# Tuning a minibinder's side chains against a STAS domain protein

The target was a STAS domain-containing protein from Synechococcus lacustris: LKSFKLYCPMRITKGGHQEWQIVFIEGAVDSKTSSELRAFLDIEVSHEMPVALELSKVPFMSSAGLRTLLLLHQKTKNAGTQLALVGMVNEIIETMRITGFLQHFTLIDSVELLPST

The starting design was a helical minibinder of 68 residues: PSPEEFFRALFDFLFGNGDEDEELEPLFEEFLQSEEFIEIFVSLDDEAADIFFFLIFRFRRRRERKKQ

Modelled complex:
């Protein structure tokens, strides 16, 4: 009963950097793939510890993708911990700026620049 | 404030005929930046979220045009 991902190629892996959980995402985050990302974040990531999403290989993010980021923002804020968005491409930054969502997020250029907590 | 009530208010503000009040624009701006708005936006299904996203873009572009 394994789902085929041949026509929605998004890759998600998890690593660490000091206290930070790092989720590496590659591929477009659209209505189809955002549900997979949301499930991964709910299952594999503690929302009570610092979380960084490494987005340098994400070329596009739909409104469903942005909602997934906002959900994670709410969960980490409610738990009193941190969320960072790492390496986000300018096209997505501009979309978030125009819609006004950018102000809710901490943007970091690379994993090496994540602050110590 | 329910998602439907906020949708209707924003829609009426953007597309209302002659009743638009420039004093209301800062209030919409303040609310759109709030955590309360985020709660509404994340609660929507995908279709509603896309419509809402369009309304936010329209509101933001209207504000920028006025400042030009």
């Amino acid at each position: 009963l394994k789902s085929f991902k041949l026509y929605c190629p998004m890759r998600i892996t998890k690593g660490g950097h000091q206290e930070w959980q790092i989720v590496f995402i590659e591929g477009a985050v659209d209505s189809k793939t955002s549900s997979e990302l949301r499930a991964f974040l709910d299952i594999e990531v503690s929302h009570e510890m610092p979380v960084a999403l490494e987005l340098s290989k994400v070329p596009f993010m739909s409104s469903a993708g942005l909602r997934t980021l906002l959900l994670l923002h709410q969960k980490t804020k409610n738990a009193g911990t941190q969320l960072a968005l790492v390496g986000m491409v300018n096209e997505i930054i501009e979309t978030m700026r125009i819609t006004g969502f950018l102000q809710h997020f901490t943007l970091i250029d690379s994993v090496e620049l994540l602050p110590s907590t | 404030p329910s998602p439907e009530e906020f949708f209707r208010a924003l829609f009426d503000f953007l597309f209302g005929n002659g009743d638009e009040d420039e004093e209301l624009e800062p209030l919409f701006e303040e609310f759109l930046q709030s955590e309360e708005f985020i709660e509404i936006f994340v609660s929507l299904d995908d279709e509603a979220a896309d419509i809402f996203f369009f309304l936010i873009f329209r509101f933001r572009r209207r504000r920028e045009r006025k400042k030009q």

The site on the target was mostly helical. Its hydrophobic residues included L66, L70, L71, I98 and F101, accompanied by the polar S63, T99, H73, Q103 and H104 and the basic R67 and K77. The binder met this surface mainly with helices 3 and 4, while helix 2 reached target Q103 and H104.

All structures and binding effects were computed rather than measured, with a model's score for the interface deciding each comparison. Every step was made on the working design, meaning the best one so far, and judged against it.

## Helix 4 and the hydrophobic patch

Step 1 was F53R. Binder F53, in helix 4, had rested against target S63, L66, T95, T99 and F101. Predicted binding was essentially unchanged, and the starting design was retained. The arginine kept only the contact with target S63, to which it added a hydrogen bond, while binder F41 picked up target L66. These gains may have offset the loss of the ring's broad packing.

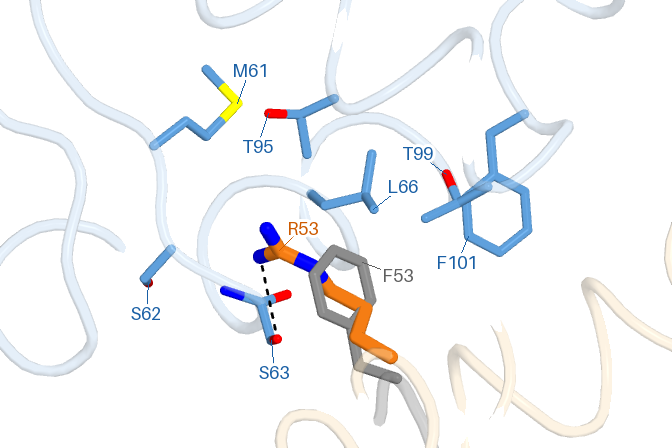
F53R beside target S63, L66, T95, T99 and F101, with the old side chain in gray, the new one in orange and target residues in blue. In every panel, a dashed line is a polar contact in that particular model; the text counts only contacts that most of the models share.

Step 2 combined two helix 4 mutations, A49F/F57I. Binder A49 had touched target R67, and binder F57 had lain against target I98 and T99. The pair was favored by the calculation and entered the working design. The new F49 packed against target S63 and R67, while I57 touched target T99. Elsewhere, binder E35 gained a hydrogen bond to target H104. A ring can cover much more of an arginine than a methyl group can, which may have helped, but neither mutation was tried alone.

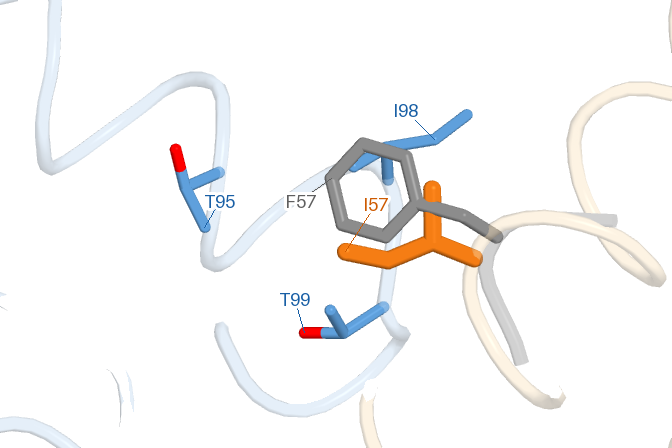
F57I, one mutation of the pair, with target T95, I98 and T99.

## The polar edges of the site

Step 3 introduced Q33E in helix 2, where the glutamine had packed against target Q103 and hydrogen-bonded through its backbone to target H104. Predicted affinity stayed about level, so Q33 remained. The glutamate preserved both contacts and added a backbone hydrogen bond to target Q103. Backbone bonds do not require a particular side chain, which probably made the exchange of amide for acid unimportant.

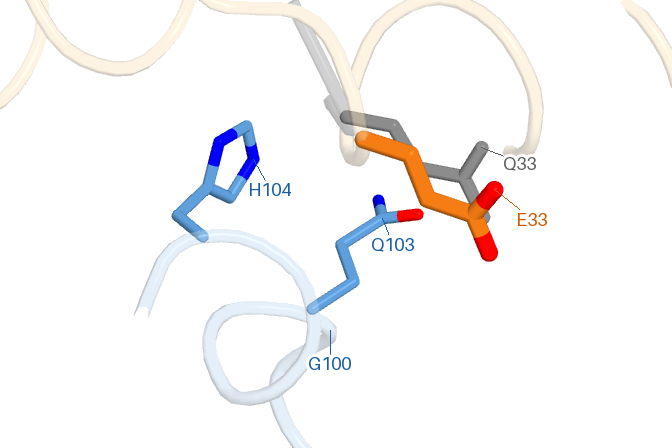
Q33E with target G100, Q103 and H104.

In step 4, D50E lengthened a helix 4 side chain that had hydrogen-bonded to target S63. The calculation showed no real preference, and the mutation was set aside. E50 made the same bond, although binder I38 lost contact with target Q74. Either carboxylate seemed able to serve the serine.

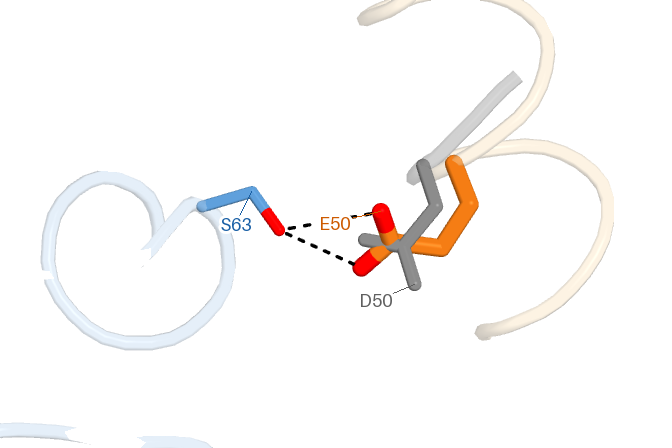
D50E with target S63.

## Helix 3 and its neighbors

Step 5, E35K, reversed a charge in helix 3. Binder E35 had hydrogen-bonded to target H73 and H104 and packed against both, as well as target K77. Predicted binding hardly moved, and E35 stayed. The lysine only grazed target H104, but binder V42 gained contact with target Q74, and binder F49 with target L70 and F101. Either that packing compensated, or the glutamate's bonds were worth little in competition with water.

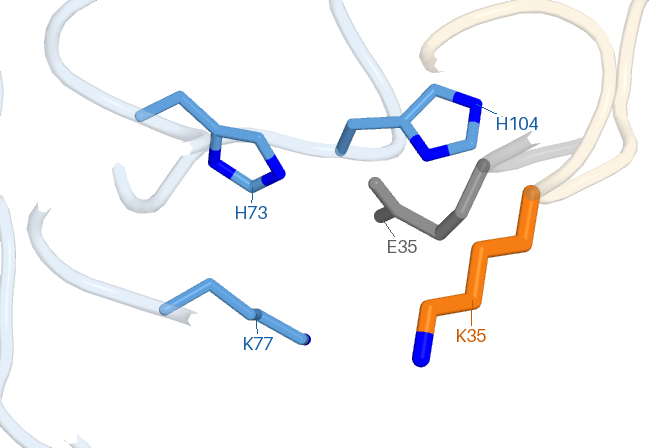
E35K with target H73, K77 and H104.

Step 6 made F37Y, also in helix 3, where the phenylalanine had leaned on target F101. Predicted affinity was higher, and Y37 was carried forward. The tyrosine kept that contact, touched target G100 in the adjoining loop and hydrogen-bonded to the backbone of target T99. The backbone bond to target H104 passed from binder Q33 to L32, and binder E35 let go of that histidine. The likely advantage was a hydroxyl that found a polar partner without sacrificing aromatic packing.

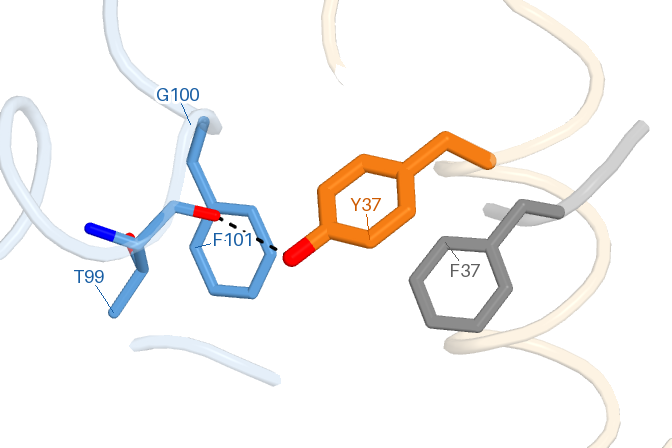
F37Y with target T99, G100 and F101.

## Around target S63 and Q103

Step 7 tried D50E again, now alongside Y37, with the aspartate still hydrogen-bonded to target S63. The variant was equivalent by the score and was not adopted. This time the glutamate merely brushed the serine. Similar outcomes with and without the hydrogen bond suggested that it contributed little.

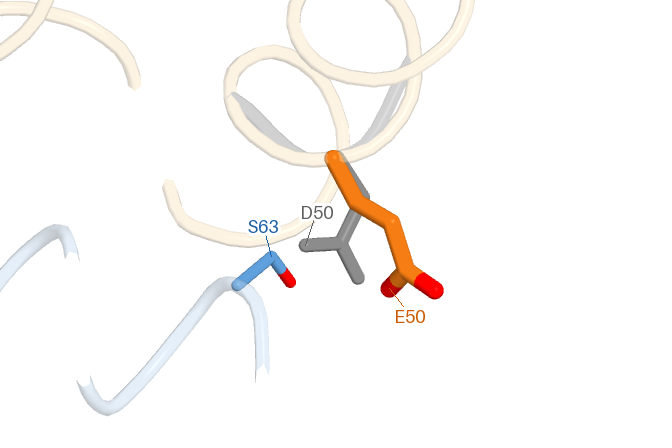
D50E next to target S63.

Step 8 was Q33A. By then, the helix 2 glutamine had only its packing against target Q103. Predicted binding was improved, and A33 joined the working design. The alanine made just glancing contact with target Q103 and H104, and binder F49 lost its contact with target F101, so the contacts did not explain the gain. Alanine's preference for helices, or the removal of a flexible side chain at the rim, may have been responsible.

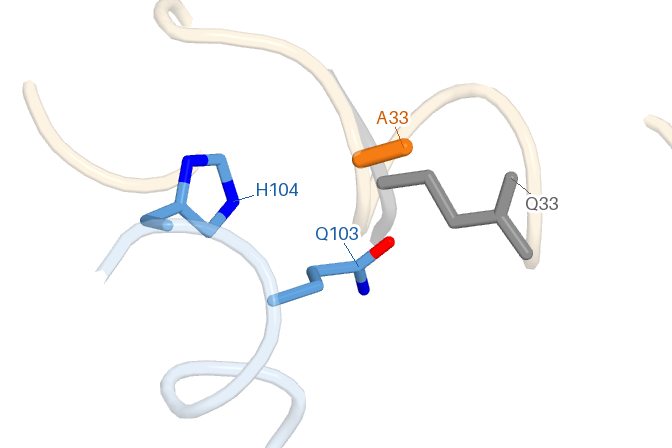
Q33A with target Q103 and H104.

Step 9 placed F53V in helix 4, replacing the ring that spanned target S63, L66, T95, T99 and F101. It was disfavored by the calculation, and F53 was kept. Of those partners, valine reached only F101. Since arginine had been tolerated in the starting design, the position seemed to need reach more than aromaticity itself. Valine is short, and its branching near the backbone also suits helices poorly.

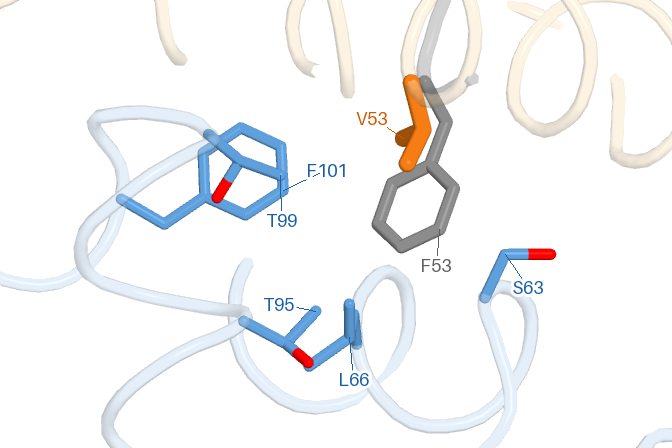
F53V with target S63, L66, T95, T99 and F101.

## Helix 2 at the rim

Step 10, L32M, changed a binder residue whose only contact was a backbone hydrogen bond to target H104. Predicted affinity was much the same, leaving L32 in place. Methionine retained the bond, as expected for a main-chain interaction, and binder F49 regained contact with target F101.

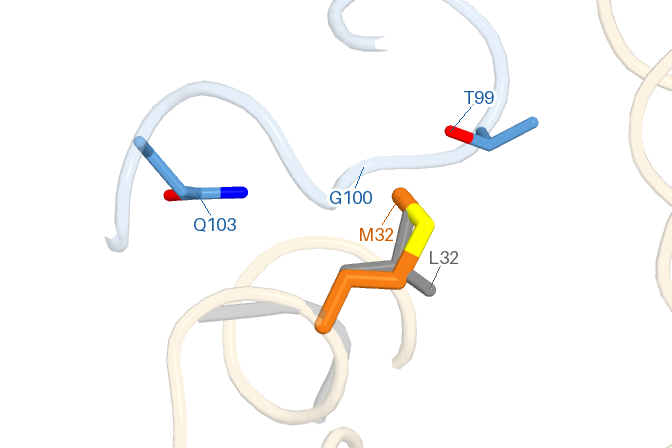
L32M with target T99, G100 and Q103.

Step 11 put a polar residue at the same position with L32N, again starting from leucine's backbone bond to target H104. The calculation rated the two designs about equally, so the leucine stayed. Asparagine kept that bond and added others to target Q103 and the backbone of target G100. However, binder R60 lost its hydrogen bond to the backbone of target R97 and sat near that residue's positive charge. Gains at the rim may have been cancelled along helix 4.

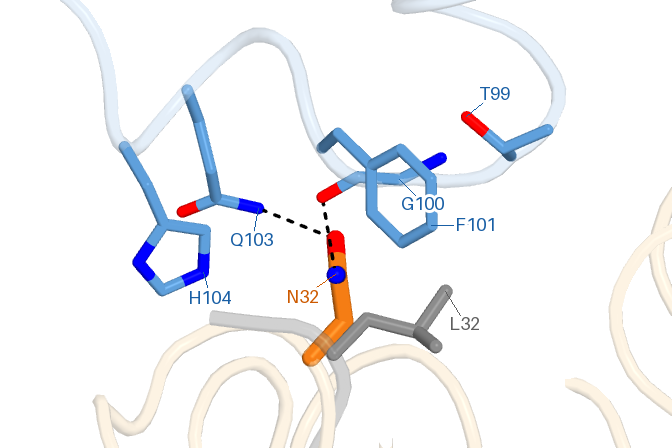
L32N with target T99, G100, F101, Q103 and H104.

Step 12 made A33E, where the alanine had scarcely reached target Q103 and H104. Predicted binding was reduced, and the working design kept A33. The glutamate packed against target Q103, and binder L32 gained a backbone bond to the same residue, so added contact did not mean a better prediction. The result agreed with the earlier steps: glutamate had matched glutamine, and alanine surpassed both, perhaps because a small helix-forming residue suited this position.

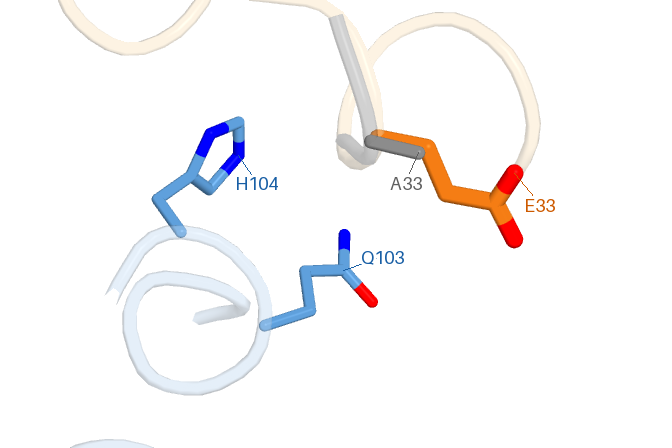
A33E with target Q103 and H104.

## Facing the target from S63 to K77

In step 13, F49W enlarged the helix 4 ring that lay against target S63, R67 and L70. The variant was inferior by the score and was dropped. Tryptophan held those contacts, reached target F101 and hydrogen-bonded to the backbone of target S63, while binder F53 lost target T95. The contacts gave no clear cause, though the bulky indole may have been harder to accommodate.

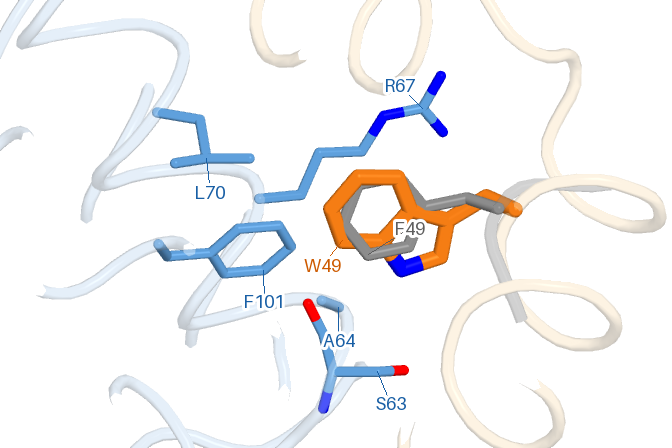
F49W with target S63, A64, R67, L70 and F101.

Step 14 was E35H in helix 3. The glutamate had hydrogen-bonded to target H73 and packed against target H73 and K77. Predicted affinity was lower, so E35 was retained. Histidine touched only target K77, and binder V42 lost its backbone bond to target R67. Lysine had earlier given up the acid and the H73 bond without penalty, so those losses alone were an unlikely cause. The rigid ring may instead have disturbed how helix 3 sat.

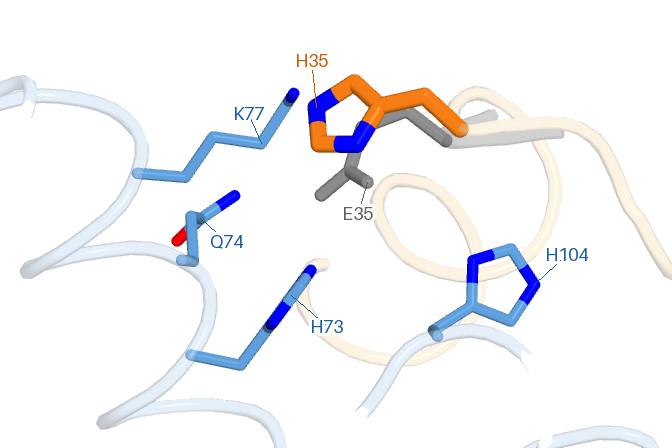
E35H with target H73, Q74, K77 and H104.

## Behind the contact surface

Step 15 introduced I51E at a helix 4 position with no lasting target contact. The mutation was superior by the score and became part of the working design. E51 also made no stable contact, and the other contacts were unaltered, leaving the gain unexplained by the interface. Glutamate might have suited the binder's own surface better, or added distant attraction to the site's basic residues.

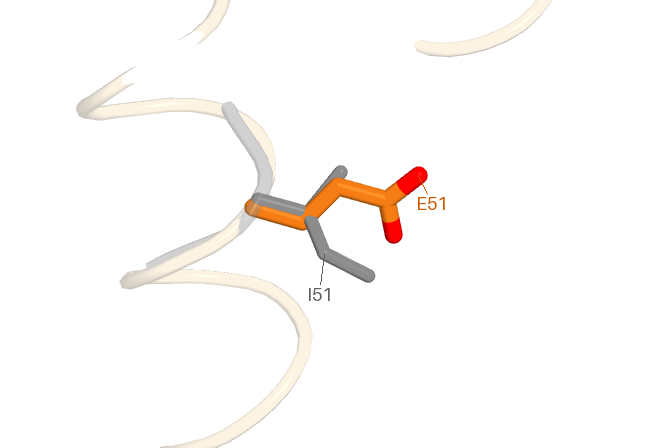
I51E, with no target residue near enough to be drawn.

Step 16 paired F11L/I40V, in helices 1 and 3, where neither original residue had consistently touched the target. The calculation disfavored the pair, and both were discarded. The replacements also stayed clear of the target, although binder F41 gained contact with target L70. Shrinking two hydrophobic side chains may have loosened the binder's own packing, but their effects could not be separated.

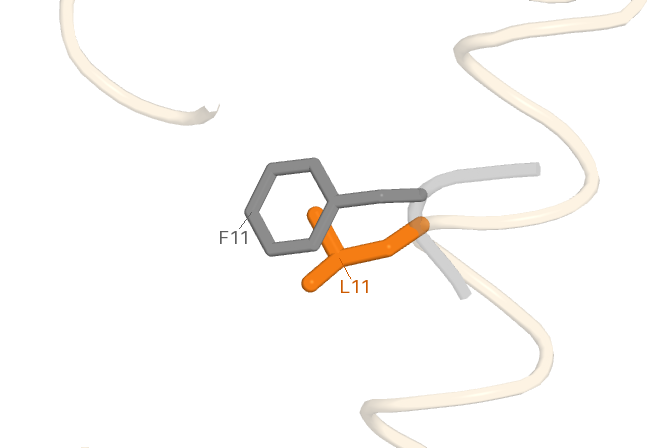
F11L, one mutation of the pair, with no target residue close enough to show.

Step 17, R8E, reversed a charge in helix 1, at a residue with no persistent target partner. Predicted binding was reduced, and R8 remained. The glutamate found no partner on the target either, and binder Y37 lost its packing against target G100. The cause was unclear, but the result argued against reading I51E as a general reward for negative charge.

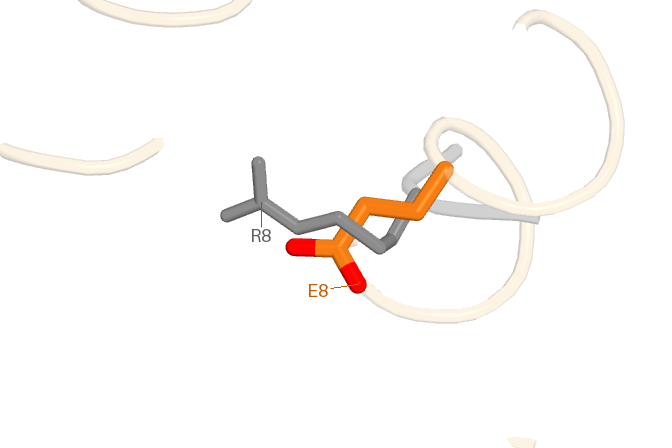
R8E, too far from the target for any of its residues to be drawn.

## Along helix 4, from target R97 to S63

Step 18 combined F13L/R60K. Binder F13, in helix 1, had no regular target contact, whereas R60, in helix 4, had hydrogen-bonded to the backbone of target R97 and I98 and packed against I98. Predicted affinity was lower, and neither mutation was kept. L13 stayed out of the interface, K60 kept the packing without the hydrogen bonds, and binder I57 lost target I98. Arginine's guanidinium can bridge neighboring carbonyls more readily than lysine's amine, a plausible explanation, though F13L may also have contributed.

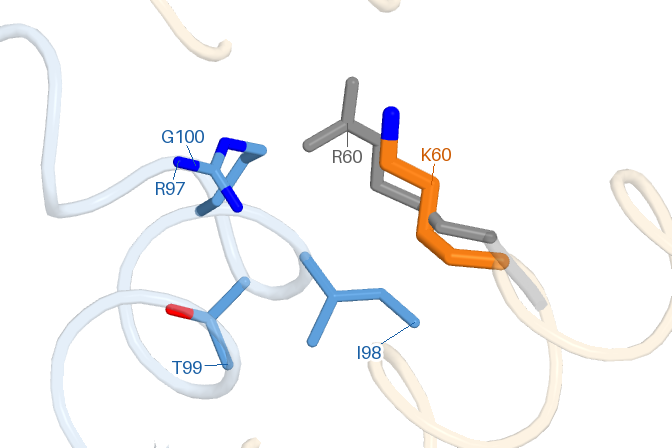
R60K, one mutation of the pair, with target R97, I98, T99 and G100.

Step 19, F49Y, added a hydroxyl to the binder ring that touched target S63, R67 and L70. Predicted binding was about unchanged, and F49 stayed. Tyrosine packed against target S63 and R67 and hydrogen-bonded to their backbones, but gave up target L70, possibly an even trade. Binder F53 again lost target T95, so that loss alone was unlikely to explain the tryptophan result.

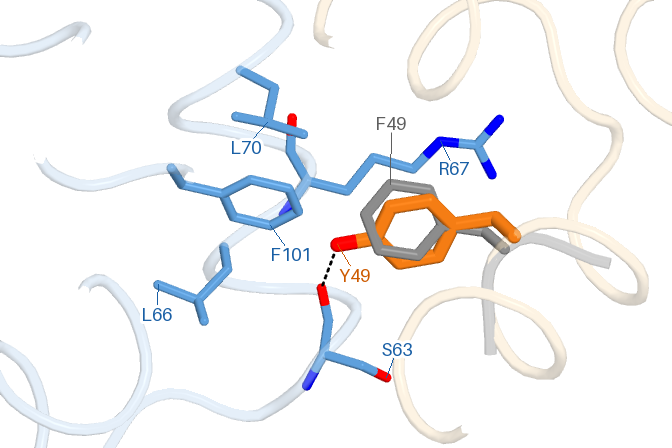
F49Y with target S63, L66, R67, L70 and F101.

## The interface as a whole

The best design carried Q33A/F37Y/A49F/I51E/F57I. It was far superior to the starting design by the score, and its interface was predicted with confidence.

Its sequence was: PSPEEFFRALFDFLFGNGDEDEELEPLFEEFLASEEYIEIFVSLDDEAFDEFFFLIIRFRRRRERKKQ

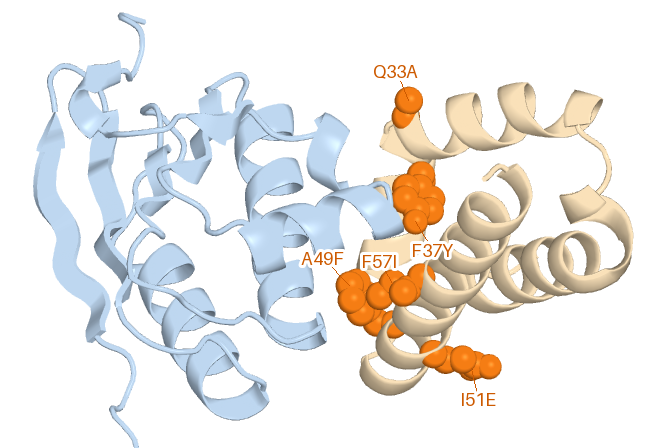
The whole final complex, with the target in pale blue, the binder in pale orange and side chains that differ from the start as orange spheres.

The predictions favored a binder that covered the target's hydrophobic patch with helices 3 and 4. Binder I38, F41 and V42 together met target L70, L71 and F101, while binder F53, I56 and I57 converged on target T99. Binder position 53 appeared to need a long or broad side chain. Position 49 accepted phenylalanine or tyrosine against target S63 and R67, and position 37 preferred tyrosine, which joined packing on target F101 to a bond with the target backbone.

Around this center, binder D46 and E64 formed salt bridges with target R67 and R97, respectively, although neither was varied. The predictions supported keeping binder R60 against the backbone of target R97 and I98, with the caveat that it was changed only in a pair. They also favored alanine at binder position 33 and glutamate at 51, while positions 32 and 50 tolerated the alternatives tried.

The binder changes to avoid, by these predictions, were valine at 53, tryptophan at 49, histidine at 35, glutamate in place of A33 or R8, and the pairs F11L/I40V and F13L/R60K. Extra hydrogen bonds alone did not reliably raise predicted affinity for this target, and they seemed most useful when the existing packing was preserved.